A lone phenylalanine sat on a strand of our target, the only one in a site rich in charged side chains. The target was 50S ribosomal protein L30 from Alphaproteobacteria, and the binder was a nanobody.

Here is the target: MGTIKVTQVKSPIGRRKDQRETLVGLGLNKLHRTRVLADNPATRGRVEKVKHLVVFETLDGAETAKG

And the starting nanobody: EVQLVESGGGLVQPGGSLRLSCAASGRTSSLALMAWFRQAPGQEREFVAGIGLFGGDTLYADSVRGRFTNSRDNSKNTLYLQMNSLRAEDTAVYYCAASRTGSPDLEYRPSFYKYWGQGTLVTVSS

The predicted pose of the binder on its target:
Amino acid sequence: MGTIKVTQVKSPIGRRKDQRETLVGLGLNKLHRTRVLADNPATRGRVEKVKHLVVFETLDGAETAKG
Amino acid sequence: EVQLVESGGGLVQPGGSLRLSCAASGRTSSLALMAWFRQAPGQEREFVAGIGLFGGDTLYADSVRGRFTNSRDNSKNTLYLQMNSLRAEDTAVYYCAASRTGSPDLEYRPSFYKYWGQGTLVTVSS
């Protein structure tokens, strides 16, 4: 099962209410906070909506390739 | 690991159109961003267009906005670049690039992308 690691790197101050609410829905309520979330369409959509405020990385550990 | 293979390059007259394809294979479920860069002789690679694989939103360099359309096949990790109204200055090797990460303000930089294709040459000439 894949996951998405998301870290808030920009403040939502001055951003639209829906963007701030999306961050809160992801569990991102403080600058530099990191959450690991399930990788599904709903989560991907939320991350995309706030992509300008976060750094994110997909983690698909079940499919880690070996050299 | 991810392999990217570009195709669709060629010779085209000014004002013409060309569609580039970038096929991704391997661990493609981990990709979050794909982008097109181009490099003309004697120049640095420059960002052309990018697409977020979560929502499909696209971002374009000012020099190509309105002429190029970036898109992807929902059933494949295949990225397309539809290039219309081509000009001589669009002549370059076009590269597909991909990243597992997304970050504000870094998407335009070649150093942000881990995976790169071999390039496909586009020549716009009379």

Every structure and outcome here came from prediction, not experiment. Numbering runs sequentially along each chain, without an antibody scheme.

That phenylalanine was the target's F56, and all three binding loops, CDR1 to CDR3, gathered around it. Each candidate added mutations to the best nanobody so far, which I'll call the parent.

## Candidate 1

The F54N/R100W variant's predicted engagement with the target faded. In the parent, CDR2's F54 lay against a patch including the target's I4, V47 and F56, while CDR3's R100 formed a salt bridge with target E57. No reliable pose emerged, and losing either the greasy ring or the charge could have been responsible.

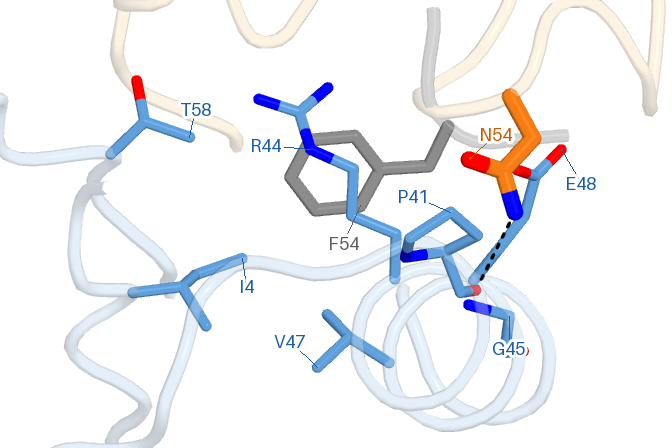
F54N near target I4, R44, V47 and E48, with the old side chain gray, the new one orange and target residues blue. Each close-up shows one of several predicted models, with close polar atoms joined by dashes; the text follows the consensus of the predictions, so the two can differ.

## Candidate 2

Next came G55R/T101N, modelled as a looser binder than the parent. The binder's G55 had grazed target E48, and its T101 had rested on target E57. Arginine beside glutamate sounds attractive, but no dependable complex appeared to support that pairing.

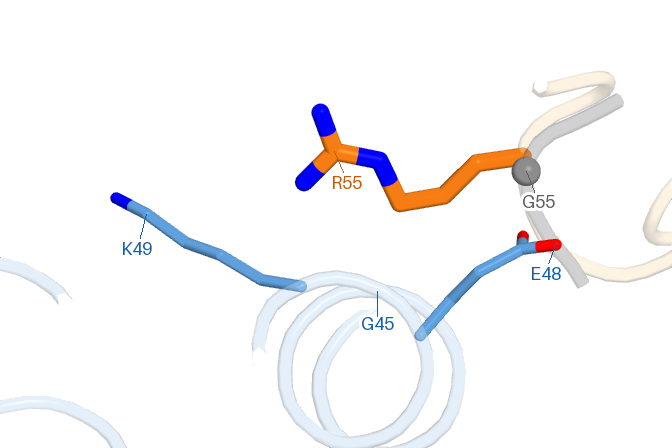
G55R beside target G45, E48 and K49.

## Candidate 3

With S30G/G102F on the binder, predicted binding went up. Positions 30 and 102 kept their backbone hydrogen bonds to target T58 and F56, respectively. The new CDR3 ring also settled against target K51 and F56, plausibly burying more nonpolar surface, though neither mutation was tested alone. This became the parent.

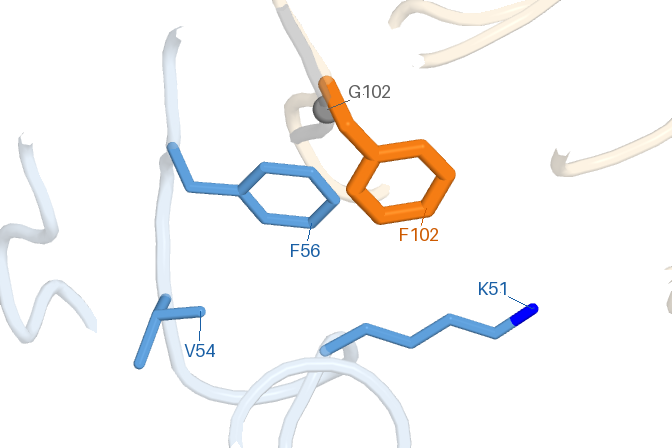
G102F among target K51, V54 and F56.

## Candidate 4

In this binder, R27L/D105H reduced predicted binding. CDR1's position 27 only brushed the target before and after. In CDR3, histidine gave up aspartate's salt bridge to target K10 and found no stable replacement, which seemed the likelier cost.

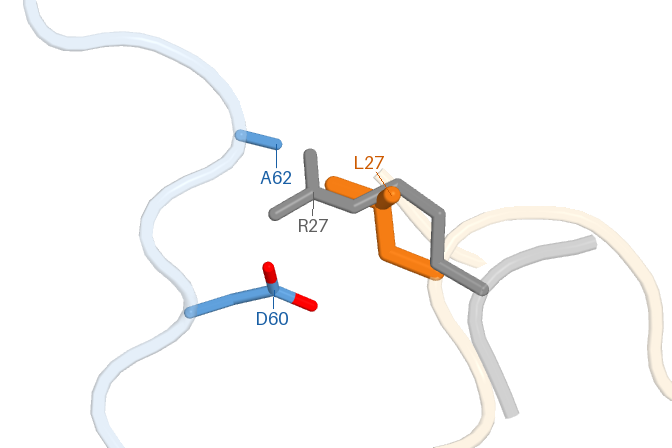
R27L near target D60 and A62.

## Candidate 5

The D57H/F102D/S103L/P104L variant's computed engagement fell sharply. The binder's D57 had paired with target K51, while residues 102 to 104 had covered target K51, H52, V55 and F56. With that whole stretch altered and no trustworthy pose, the blame could not be divided.

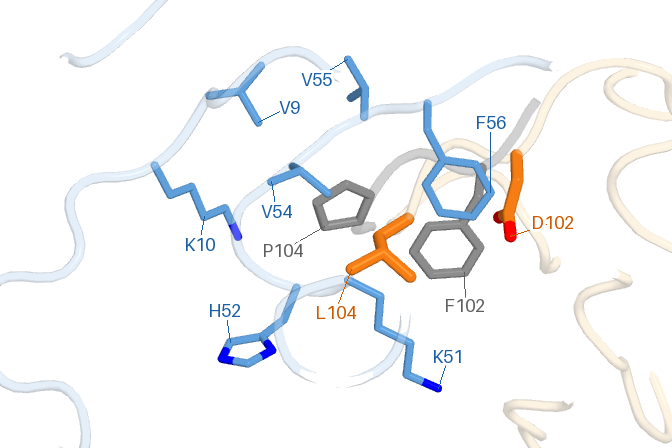
F102D/P104L around target K51, H52, V55 and F56.

## Candidate 6

Then came R27K/G30N/G55N/P104A, predicted to bind about as tightly as the parent. The binder's K27 gained a salt bridge and N30 a hydrogen bond to target D60, N55 bonded to target E48, and A104 stayed against target H52. Elsewhere, binder R100 gained a bridge to target E57, while binder S29 lost its backbone bond to target R44. Perhaps the new polar contacts merely repaid the cost of displacing water. The parent stayed.

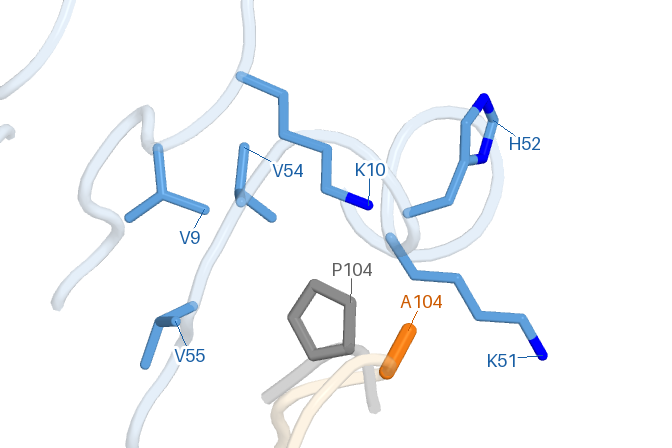
P104A near target V9, K10 and H52.

## Candidate 7

With G30S/G52D/F54W/P104G, predicted binding went far down, and the nanobody could not be placed confidently. Tryptophan may have crowded the patch around target V47 and F56, while glycine may have loosened the loop where proline had met target H52. The new charge at binder position 52 was another suspect.

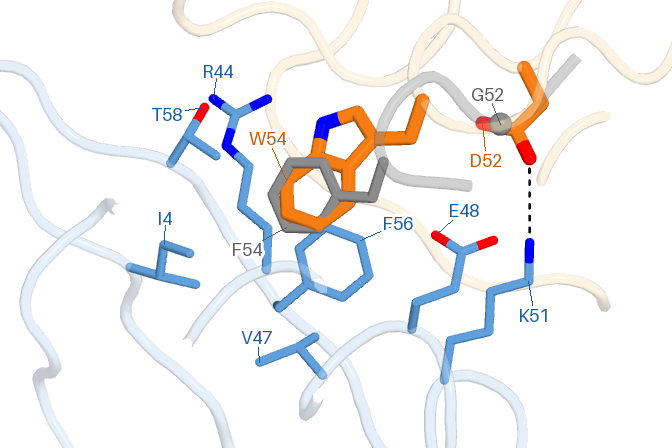
F54W/G52D around target R44, E48, K51 and F56.

## Candidate 8

Here, A32V/F54I boosted predicted binding. The binder's V32 stayed against target F56, and I54 kept target R44, E48 and F56 while letting go of I4, V47 and T58. Binder R100 added a hydrogen bond to target T58's backbone, and binder T101 settled onto target E57. Growing one hydrophobic side chain while shrinking another may have improved the fit. Both were carried forward.

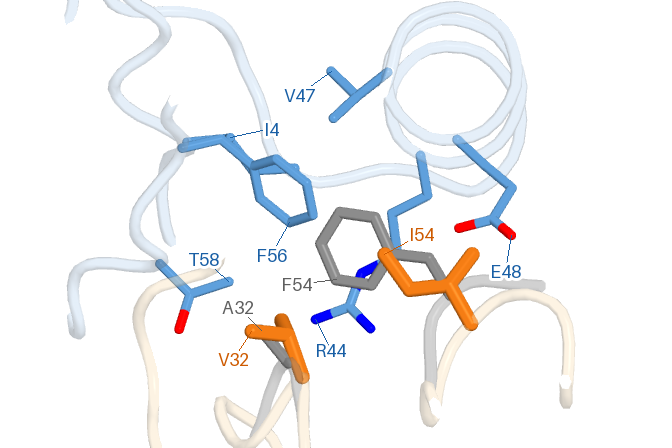
F54I/A32V around target R44, E48 and F56.

## Candidate 9

The I54V/R100L/T101E/S103Y variant's expected engagement dropped steeply, leaving no credible pose. Leucine could not reproduce R100's side-chain bonds to target T58 and D60, and glutamate put a negative charge where threonine had touched target E57. The packing of binder residues 54 and 103 may also have suffered.

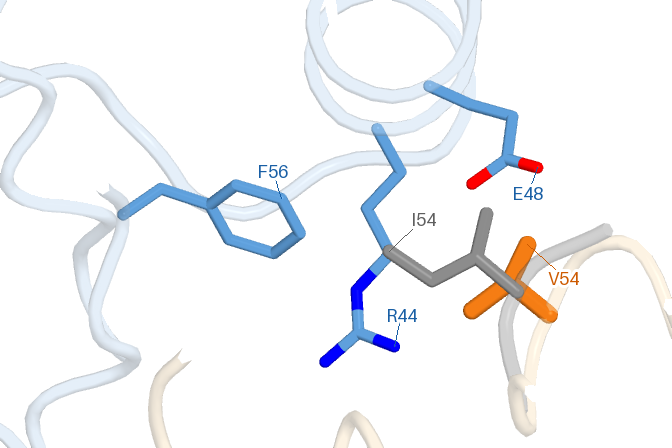
I54V overlaid on the parent's pose, with target R44, E48 and F56.

## Candidate 10

Under evaluation next was G55Y/D57H, a much looser binder than the parent in prediction. The tyrosine lay against target G45 and E48, and the histidine hydrogen-bonded to that glutamate. But the salt bridge to target K51 vanished, as did binder I54's contact with target E48 and R100's added bond to target T58. Those losses apparently outweighed the gains.

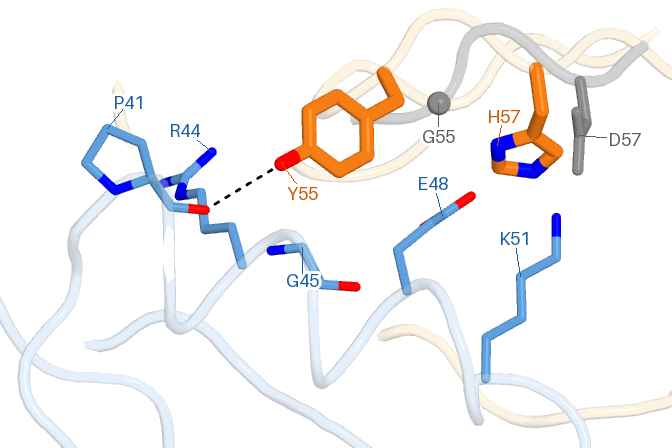
D57H/G55Y beside target G45, E48 and K51.

## Candidate 11

With G52D/P104D on the binder, computed binding was far down. D104 kept proline's contact with target H52 and added a hydrogen bond. Binder position 52, previously without a stable contact, now bridged to target K51 but also sat near target E48. Repulsion there, or crowding where glycine had been, may have hurt.

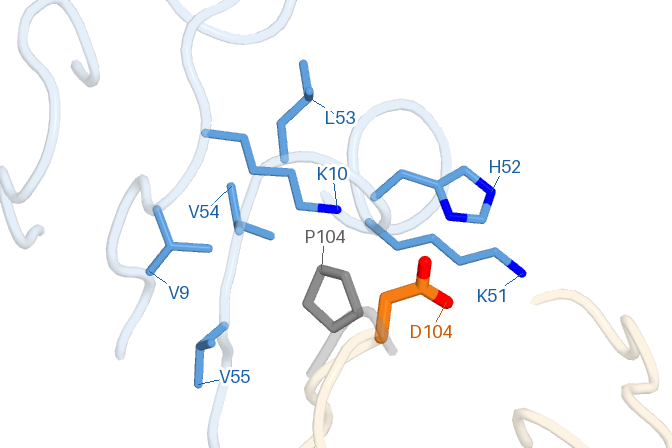
P104D near target K10, K51 and H52.

## Candidate 12

In this binder, V32H/R100A/T101I/S103D greatly reduced modelled binding, and no convincing complex formed. Alanine removed the side chain that had reached target T58 and D60, while histidine and aspartate brought polarity and charge toward the target's nonpolar F56 and V55. Any of these could have contributed.

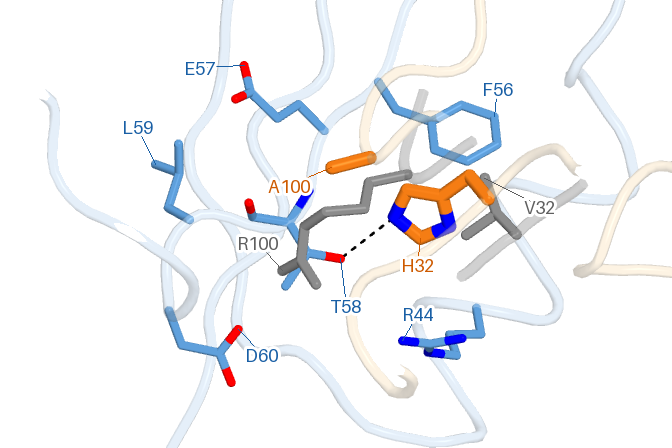
R100A/V32H around target F56, E57, T58 and D60.

## Candidate 13

The S29I/G30T variant's predicted engagement faded badly. Yet both CDR1 positions kept their backbone hydrogen bonds, to target R44 and T58 respectively, so the contacts did not explain it. Side chains branching so near the backbone might have strained the loop.

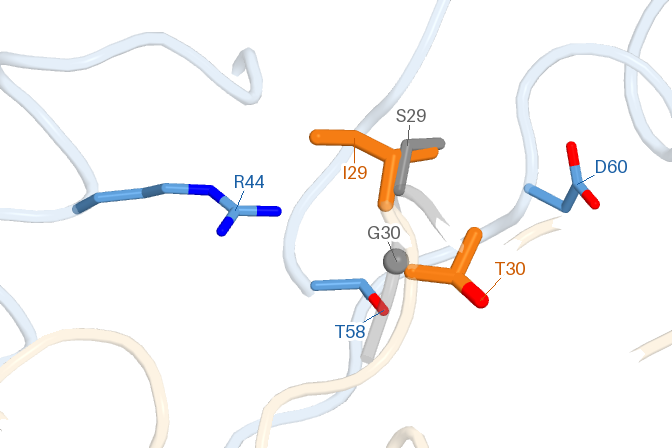
G30T/S29I beside target R44, T58 and D60.

## Candidate 14

Then we had D57N/F102D, modelled as a far looser binder, with no reliable pose. Asparagine removed the charge paired with target K51, and aspartate replaced the ring lying on target K51 and F56. A small acid seemed a poor substitute on that surface, though its effect was not isolated.

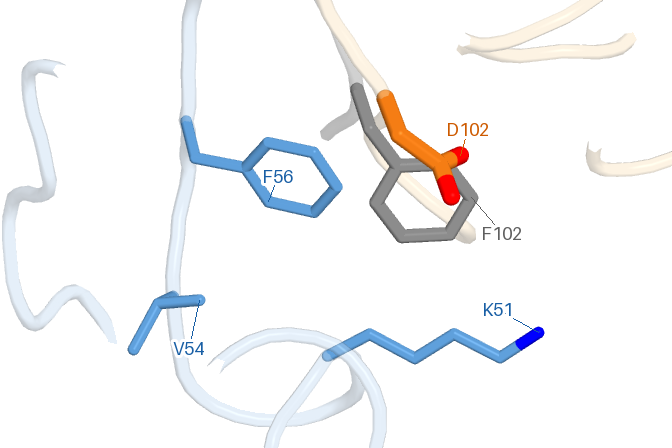
F102D overlaid on the parent's pose, with target K51, V54 and F56.

## Candidate 15

With T101D/D105S, expected binding fell far below the parent's. The pose was uncertain, but charge suggested a reading: an acid had arrived beside the target's negative E57, and another had left its positive K10.

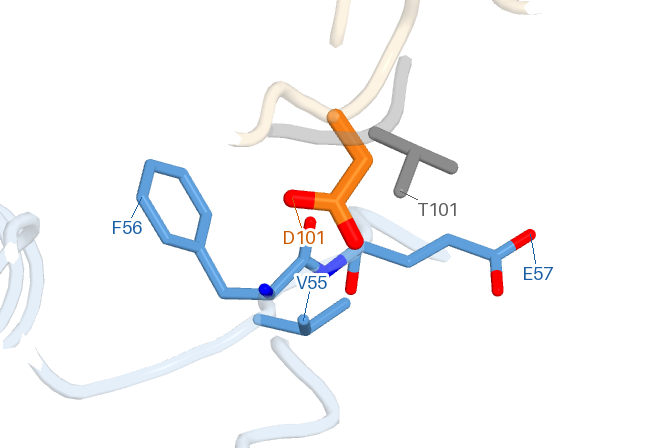
T101D overlaid on the parent's pose, with target V55, F56 and E57.

## Candidate 16

Here, G30S/V32A/D57S/F102G cut predicted binding severely. Backbone bonds at binder positions 30 and 102 survived, but the ring's packing and the bridge to target K51 disappeared, and binder I54 left target F56. Binder L33 and L53 found new contacts with target F56 and R44, apparently too little to compensate.

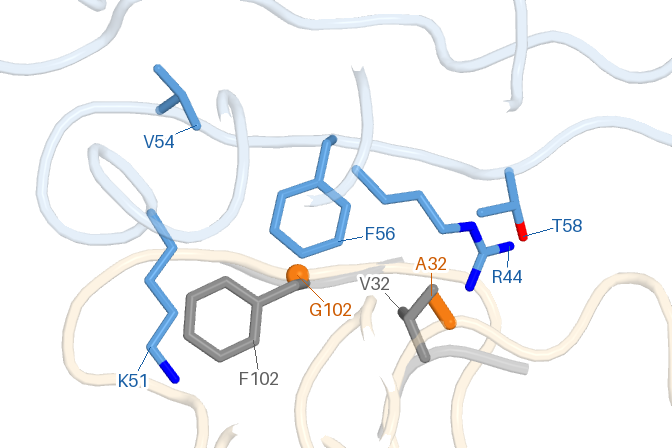
F102G/V32A around target R44, K51 and F56.

## Candidate 17

The G55Y/D57E variant's modelled engagement weakened greatly. This time the salt bridge to target K51 survived, and tyrosine again leaned on target E48. However, binder I54 lost target F56, and R100 lost its added bond to target T58. Both candidates carrying G55Y disturbed these binder residues, hinting that the bulky ring shifted the fit.

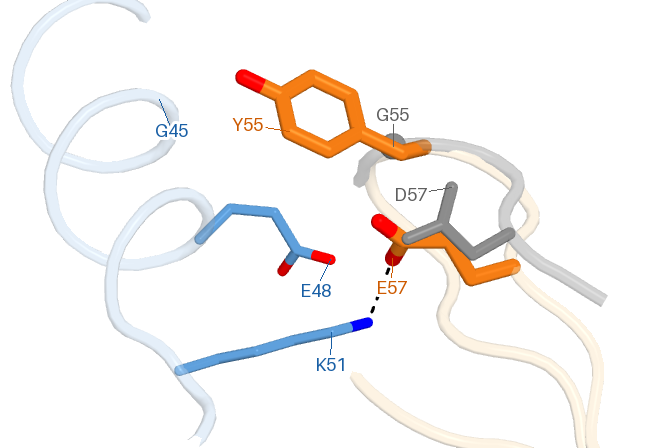
D57E/G55Y beside target G45, E48 and K51.

## Candidate 18

Next was T101K/P104D, predicted to be a tighter binder than the parent. Lysine rested on target E57, a compatible charge, although no salt bridge appeared. D104 again added a hydrogen bond to its contact with target H52. Candidate 11 shared this parent and P104D, so the partner mutation made the difference between them. This became the parent.

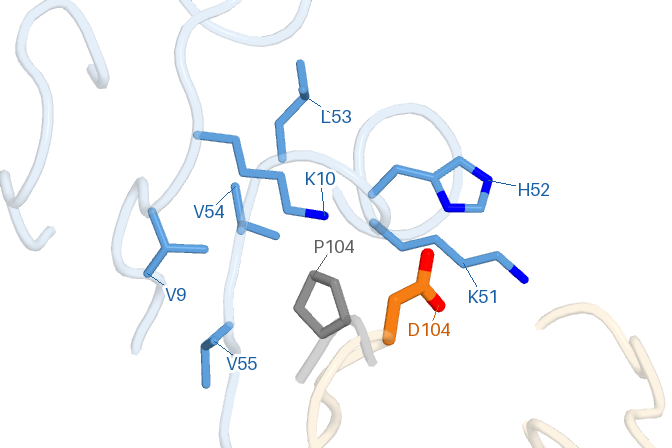
P104D among target K10, H52 and V55.

## Candidate 19

With G30N/K101T/E107R/F112L on the binder, predicted binding went up. N30 kept the backbone bond to target T58, nestled against it and hydrogen-bonded to target D60. The restored T101 only skimmed the target, and binder positions 107 and 112 made no lasting contact before or after. Asparagine offered the most visible explanation, but it had also appeared in candidate 6 without a gain. All four mutations were kept.

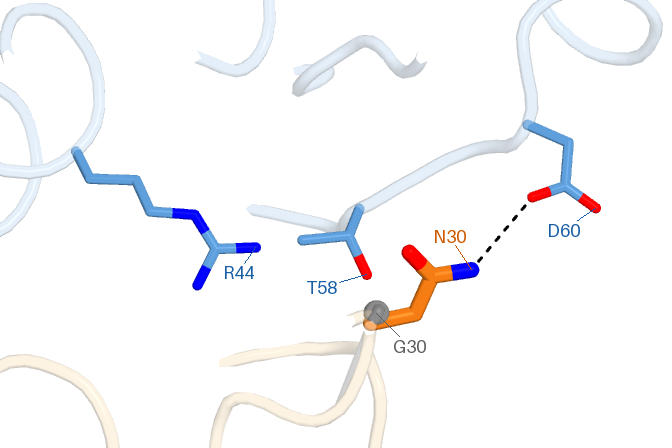
G30N beside target R44, T58 and D60.

## What the target wanted

Candidate 19 was the overall best, with a confidently modelled interface and far better predicted binding than the start. Its net mutations were S30N/A32V/F54I/G102F/P104D/E107R/F112L.

Here is its sequence: EVQLVESGGGLVQPGGSLRLSCAASGRTSNLVLMAWFRQAPGQEREFVAGIGLIGGDTLYADSVRGRFTNSRDNSKNTLYLQMNSLRAEDTAVYYCAASRTFSDDLRYRPSLYKYWGQGTLVTVSS

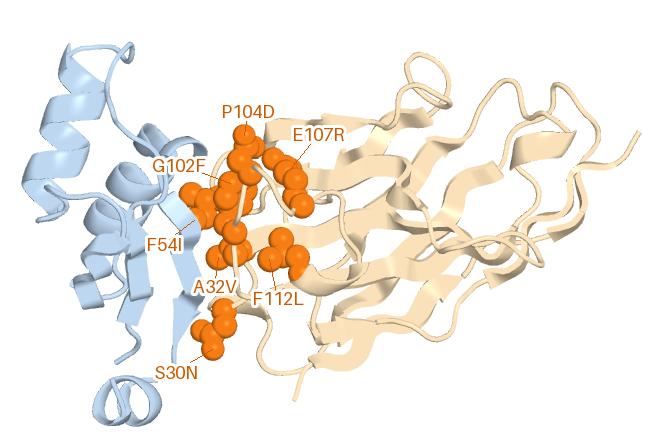
The final complex, with the target pale blue, the binder pale orange and side chains that differ from the start as orange spheres.

So what should you take away? Mutations always came in groups, so these lessons are inferences. The predictions favored a hydrophobic cluster around target F56, built from the binder's valine at 32, isoleucine at 54 and phenylalanine at 102. Backbone hydrogen bonds from binder positions 29, 30, 100 and 102 held the loops against target R44, T58 and F56.

Around that core, they favored matched charges: binder D57 and D105 facing target K51 and K10, and binder R27 and R100 facing target D60 and E57. Compact polar residues completed the edge, with binder N30 at target D60, S103 at target V55 and D104 at target H52.

They disfavored binders carrying acids at 52, 101 or 102, bulky residues at 55, or branching near the backbone at both 29 and 30, as well as those that gave up R100 or the acids facing the target's lysines.